# Shaping a minibinder against lumazine-binding protein

An arginine projects from a loop of the target, lumazine-binding protein, and meets two helices of an 89-residue minibinder. Around it, the site offers a charged helix, strands bearing nonpolar side chains, and a loop rich in aspartate and asparagine.

Target sequence: MTDITVVGDAPEIDEIKRVVQLYVDGFQGGQEKLEEAFHKDAWIFAVDADGKLATDLISDRFERWAASHRKVKSRFIAVTQAGEIASVLLGFDNSDNLADSWVDVVTLVKVDGIWKITNKTAAHSTRAAWAKPNDPYSENRENISPRSQRLPGS

Starting binder sequence: GKSIKELLDEILAEIRAFNFIVDFGDEDVDDDQLAEMAEELIAFADDVIENYEPKNEEEKEILEEIKKMNKDFQEQWAGISALLERKAQ

Predicted structure:
Amino acid sequence: MTDITVVGDAPEIDEIKRVVQLYVDGFQGGQEKLEEAFHKDAWIFAVDADGKLATDLISDRFERWAASHRKVKSRFIAVTQAGEIASVLLGFDNSDNLADSWVDVVTLVKVDGIWKITNKTAAHSTRAAWAKPNDPYSENRENISPRSQRLPGS
Amino acid sequence: GKSIKELLDEILAEIRAFNFIVDFGDEDVDDDQLAEMAEELIAFADDVIENYEPKNEEEKEILEEIKKMNKDFQEQWAGISALLERKAQ
């Protein structure tokens, strides 16, 4: 299950997870969800396959992320809250491609009463590196019609 | 020749490379180059799907995974290419 740590009073773990879930759901055409999840000044860091550091302003990525329409699964590995700051260690997995999975460290702040993501630091990882047996995943869902929307291809 | 497992691994590696550029950008890859990557990957996967004859149930399952990945990747590329075409206007 998720490892949860709260330092201090007034835990808001469910709201922090809800904001991070908006990010995950945004990959299925949810640009508005991405805009709600991320602070406008949020920054991304990642290491590419050649060992090169990639950095960017996250808002510049929203259109591409939403347009990708990727079906992903996520797992909240750990959530830590200390007052008005938080971090989330998130397993992020392409449900149609088991070998294309990621681990994100996502940091959040509470600004004017609203939780926003301010940093995403990401690396490719295998599911085995961060998954536990029998842990449920959350599939991302954005504007999906009722249950039978997905029909088999062929 | 390459096994179906090796072909799957090659397709996965190419999807990862494409997704990285979409997710994080690359100053050395413009929109035309990104399109070429996507179209070459789809053509490669289509060729595997059309020409590989699976020898047992394990290979049939891997081939079905390749079919699903190719379909899902084509849907992803359709969304991204439509975005890129709008921005080029």

All structures and changes in binding described here are computed, not measured. Each trial makes one or two replacements in the parent, meaning the best design so far. Replacements are always in the binder, and the arginine above is the target's R70.

## Helix 1 against the target's loops

Binder D23 forms a salt bridge with target R70 and a backbone hydrogen bond to W65. What consequence does D23Q have for binding? Predicted binding becomes weaker, so the parent stays. The variant cannot be placed reliably on the target, but losing the charge opposite R70 is a plausible cause.

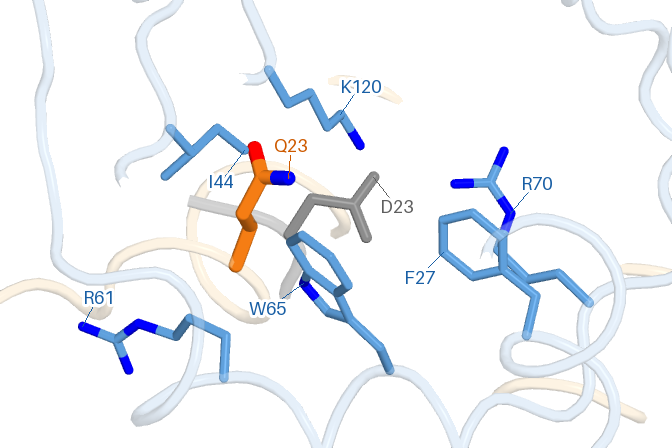
D23Q, with the old side chain in gray, the new one in orange, and target residues including W65 and R70 in blue. Each close-up shows one of several predicted models, with close polar atoms joined by dashes; some don't hold up in repeat predictions, and the text doesn't count them.

Binder L12 rests against target A99. Would L12V make the binder better? Probably, yes, and it becomes the parent. Valine still touches A99, while the binder shifts: its E65, M69 and D72 gain contacts with target L98, D96 and N97, respectively, and its I80 leaves target A67. The smaller side chain may let helix 3 settle against this loop.

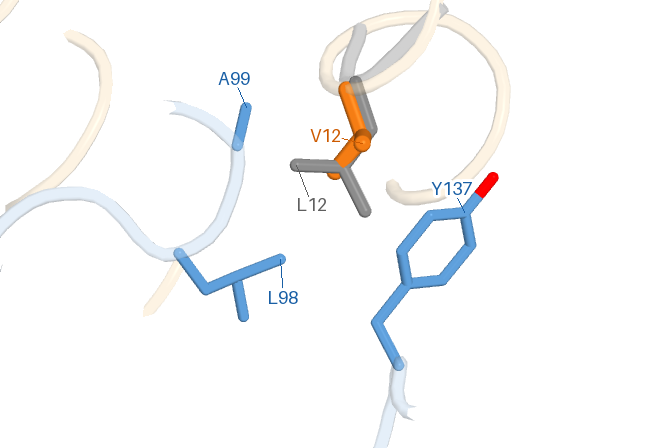
L12V near target L98, A99 and Y137, with the old binder laid onto the new pose.

## Charged positions on helices 2 and 3

Binder D72, on helix 3, pairs with target K71 and hydrogen-bonds to N94 and N97, but lies near the like charges of D96 and D100. Would D72S be considered an affinity-maturing change? No, predicted affinity stays about flat, and D72 remains. Serine touches only D96, and binder E75 and Q76 lose their links to target K71 and D100. Reduced repulsion may offset the lost bonds.

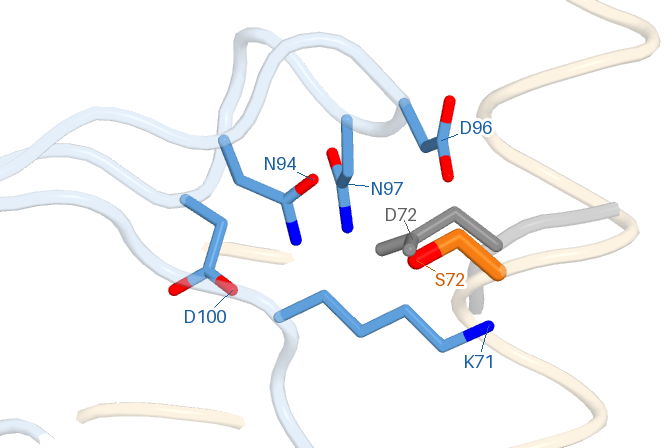
D72S among target K71, N94, D96, N97 and D100.

Binder E36, on helix 2, has no lasting contact with the target. What does E36Q do to binding? Modelled binding weakens, and the replacement is dropped. Glutamine finds no regular partner either, so the contacts leave this result unexplained.

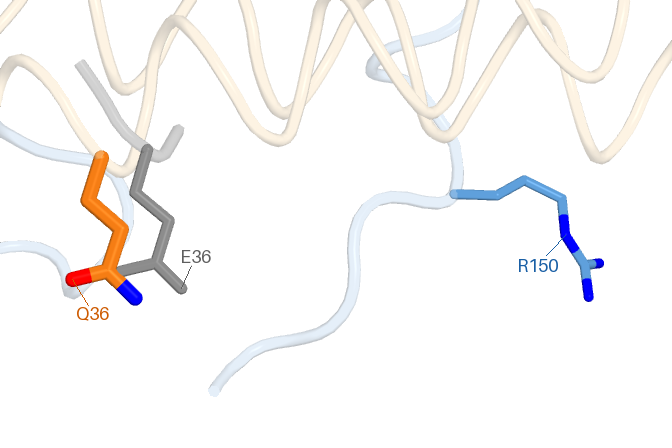
E36Q, shown with target R150.

Binder E65, on helix 3, lies against target L98. Would E65V improve the binder? Probably not; it looks worse and is set aside. Valine only grazes L98, which suggests that reach matters more here than nonpolar character.

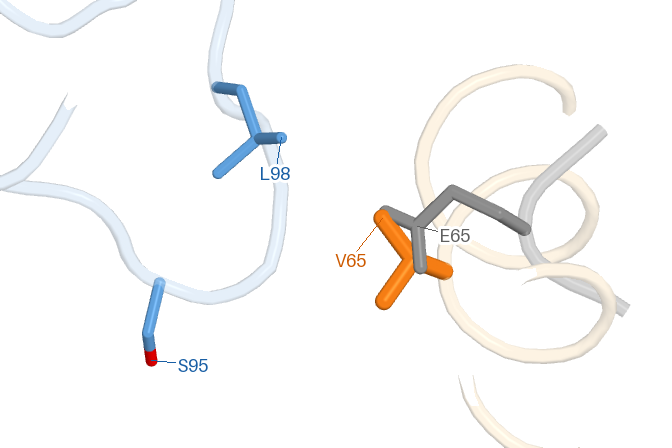
E65V beside target S95 and L98.

Farther along helix 3, binder E75 makes a salt bridge with target K71. Would E75Q mature affinity? No, it erodes predicted affinity severely, so E75 stays. Glutamine hydrogen-bonds to K71 instead. Elsewhere, the binder gains contacts with target W65 and A67 but loses hydrogen bonds to R64, D96 and N94. Those wider losses may contribute to the decline.

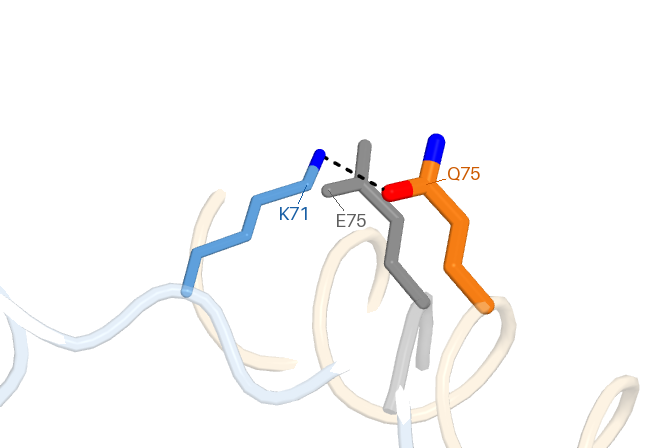
E75Q beside target K71.

Binder K68, also on helix 3, touches target D96 and hydrogen-bonds to the backbone of S95. What consequence does K68Y have? Essentially none; computed binding is about unchanged, and the parent stands. The binder shifts, tyrosine meets target R147, and binder Q76 loses its bond to target D100. One set of contacts seems to substitute for another.

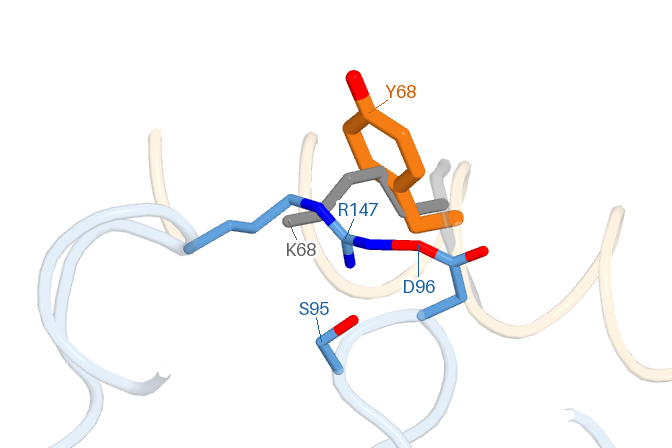
K68Y with target S95, D96 and R147.

## The strand surface

Binder F24, on helix 1, sits against target I44, F45 and A46. Would F24V make the binder better? Probably, yes, and it joins L12V in the parent. Valine contacts I44 and A54, although binder I21 loses its backbone hydrogen bond to target R64. This patch appears to accommodate a compact nonpolar group more easily than an aromatic ring.

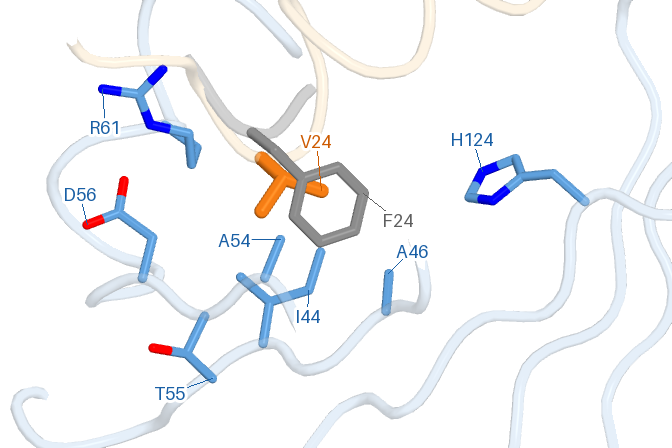
F24V among target residues including I44, A46 and A54.

## Around the target's R70 and K71

On helix 3, binder D72 bonds with target K71, N94 and N97, while binder Q76 leans on target R70 and hydrogen-bonds to D100. Would D72N/Q76N count as affinity maturation? No, expected affinity stays roughly level, and neither replacement is kept. Binder N72 retains the hydrogen bonds, shedding both the salt bridge and the nearby repulsion. Binder N76 still touches R70 but bonds to the backbone of target S68. These exchanges may balance, though their separate effects are unknown.

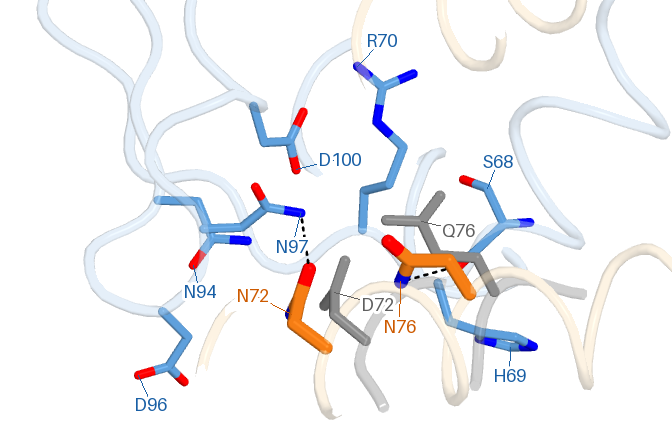
D72N/Q76N among target residues including S68, R70, N94 and N97.

Binder D23 and Q76 both meet target R70, through a salt bridge and through packing, respectively. How does D23V/Q76V affect binding? Predicted binding becomes much weaker, and the pair is discarded. In a shifted pose, V23 contacts target R61 and W65, and V76 touches target S68 and R70. The salt bridge disappears, as do hydrogen bonds to target D100 and D96. Losing the aspartate is a reasonable suspect given D23Q, but neither valine is tested alone.

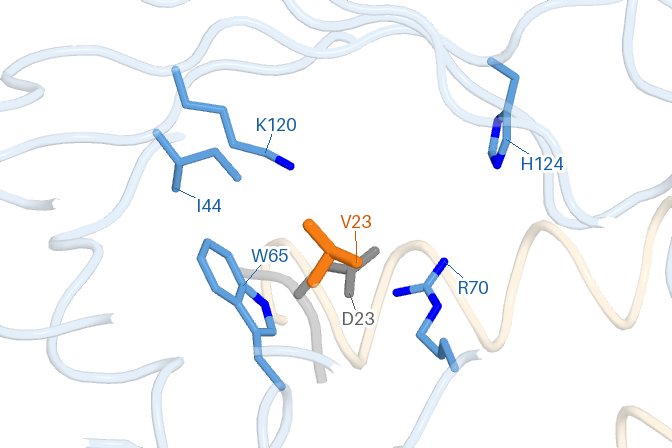
D23V among target residues including I44, W65, R70 and H124.

Binder E75 still pairs with target K71. Would E75R make the binder better? Probably not; it looks about unchanged, so glutamate remains. Arginine lies against K71 and hydrogen-bonds to the backbone of target H69, perhaps compensating for the lost salt bridge. Since charge reversal is tolerated, loss of negative charge alone is unlikely to explain E75Q.

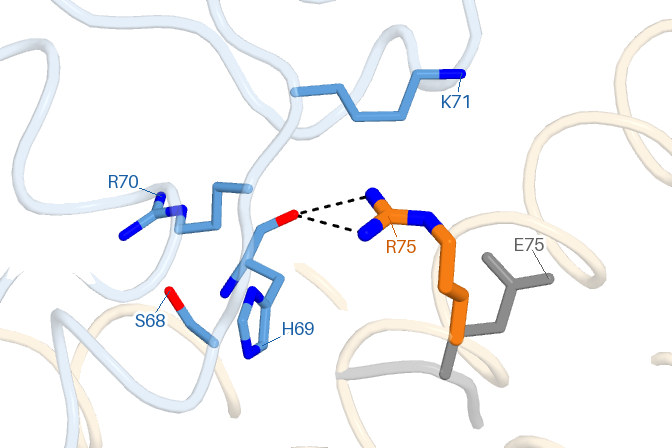
E75R near target S68, H69, R70 and K71.

## Outlying positions and the face of helix 3

Binder L41, on helix 2, makes no persistent target contact. Would L41I be an affinity-maturing change? No, modelled affinity stays about flat, and the parent is retained. Isoleucine also lacks a target partner, consistent with a conservative exchange outside the interface.

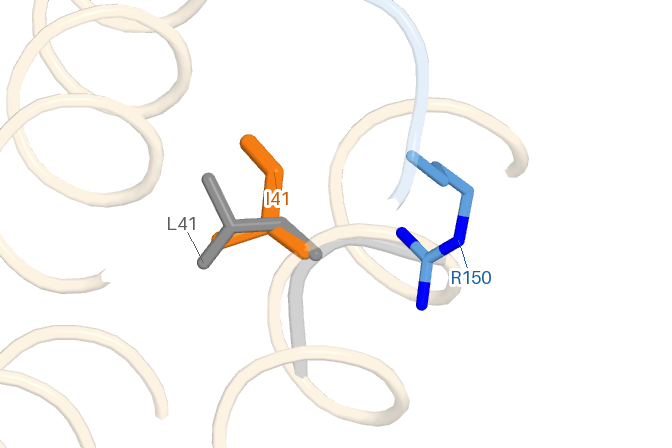
L41I with target R150, the old binder laid onto the new pose.

Binder Q76 touches target R70 and bonds to D100, whereas binder L41 has no such partners. What consequence does L41I/Q76M have for binding? Predicted binding becomes stronger, and both replacements enter the parent. Methionine lies against target S68 and R70, while I41 stays out of contact. Binder I21 regains its backbone bond to target R64, and binder D23 now touches target H124. Because L41I alone changes little, Q76M probably supplies the gain, perhaps by fitting a flexible nonpolar chain along the arginine's hydrocarbon stem.

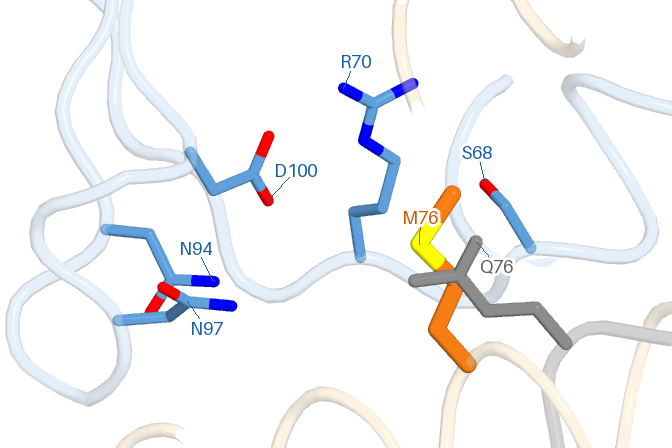
Q76M among target residues including S68, R70 and D100.

Binder D30 occupies a loop with no regular target contact, while binder D72 hydrogen-bonds to target N94 and N97. Would D30T/D72S improve the binder? Probably not; it looks much the same and is not carried forward. T30 remains unengaged, and S72 touches only target D96. Elsewhere, binder V24 gains target A46, while binder D23 and E75 lose target H124 and K71. As with D72S alone, less repulsion may compensate for fewer bonds.

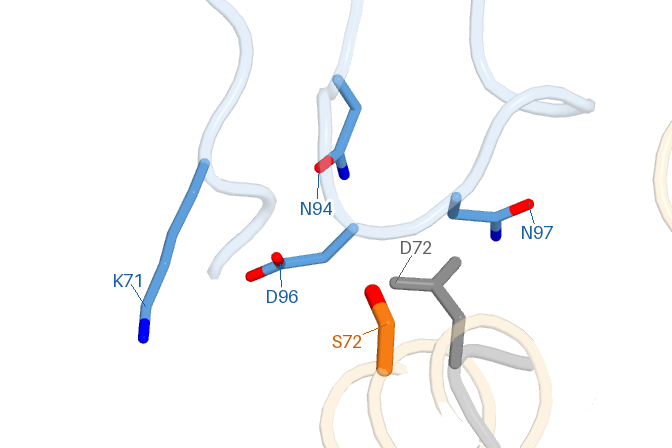
D72S with target K71, N94, D96 and N97.

Binder E65 still rests on target L98. Would E65K mature affinity? No, it erodes computed affinity, and E65 stays. Lysine leaves L98 and merely brushes target D96, while binder D23 and D72 lose their packing against target H124 and D96. Both replacements tried here loosen the L98 contact and remove a negative charge, and either effect could matter.

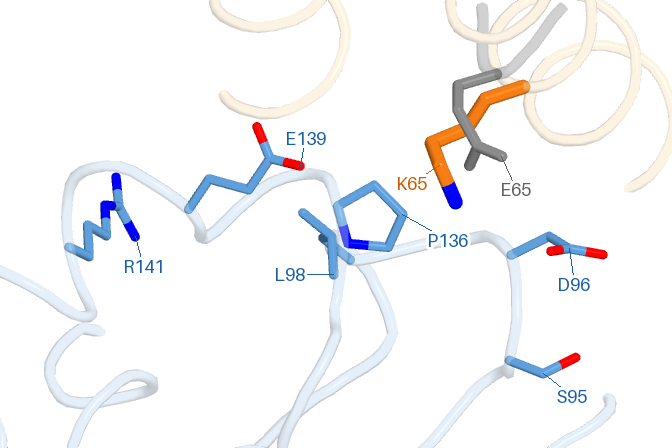
E65K among target residues including S95, D96 and L98.

## The whole interface

The best design carries L12V/F24V/L41I/Q76M and is predicted to bind far better than the starting binder.

Its sequence: GKSIKELLDEIVAEIRAFNFIVDVGDEDVDDDQLAEMAEEIIAFADDVIENYEPKNEEEKEILEEIKKMNKDFQEMWAGISALLERKAQ

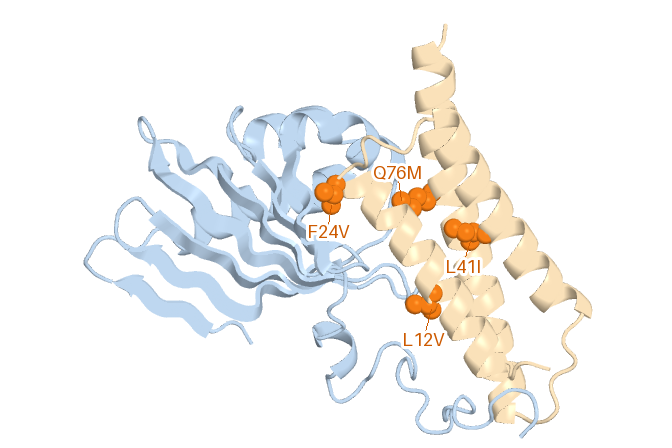
The final complex, with the target in pale blue, the binder in pale orange, and the side chains that differ from the start as orange spheres.

On binder helix 1, the predictions favor compact nonpolar side chains: valine at position 12 against target A99, and at position 24 against target I44 and A54. They favor meeting target R70 with both an aspartate at position 23 and, probably, a long nonpolar methionine at position 76. On helix 3, glutamate suits position 65 beside target L98, and position 75 accepts glutamate or arginine beside target K71. Positions 68 and 72 tolerate the alternatives tried.

Other binder residues support the modelled interface but are never varied. They include F20 on the strands, R16 and N19 with their hydrogen bonds, and D31, L83 and K87 against the target's helix.

The predictions argue against removing the binder's acid at position 23, restoring the bulkier residues at 12 and 24, placing valine or lysine at 65, or using glutamine at 36 and especially at 75.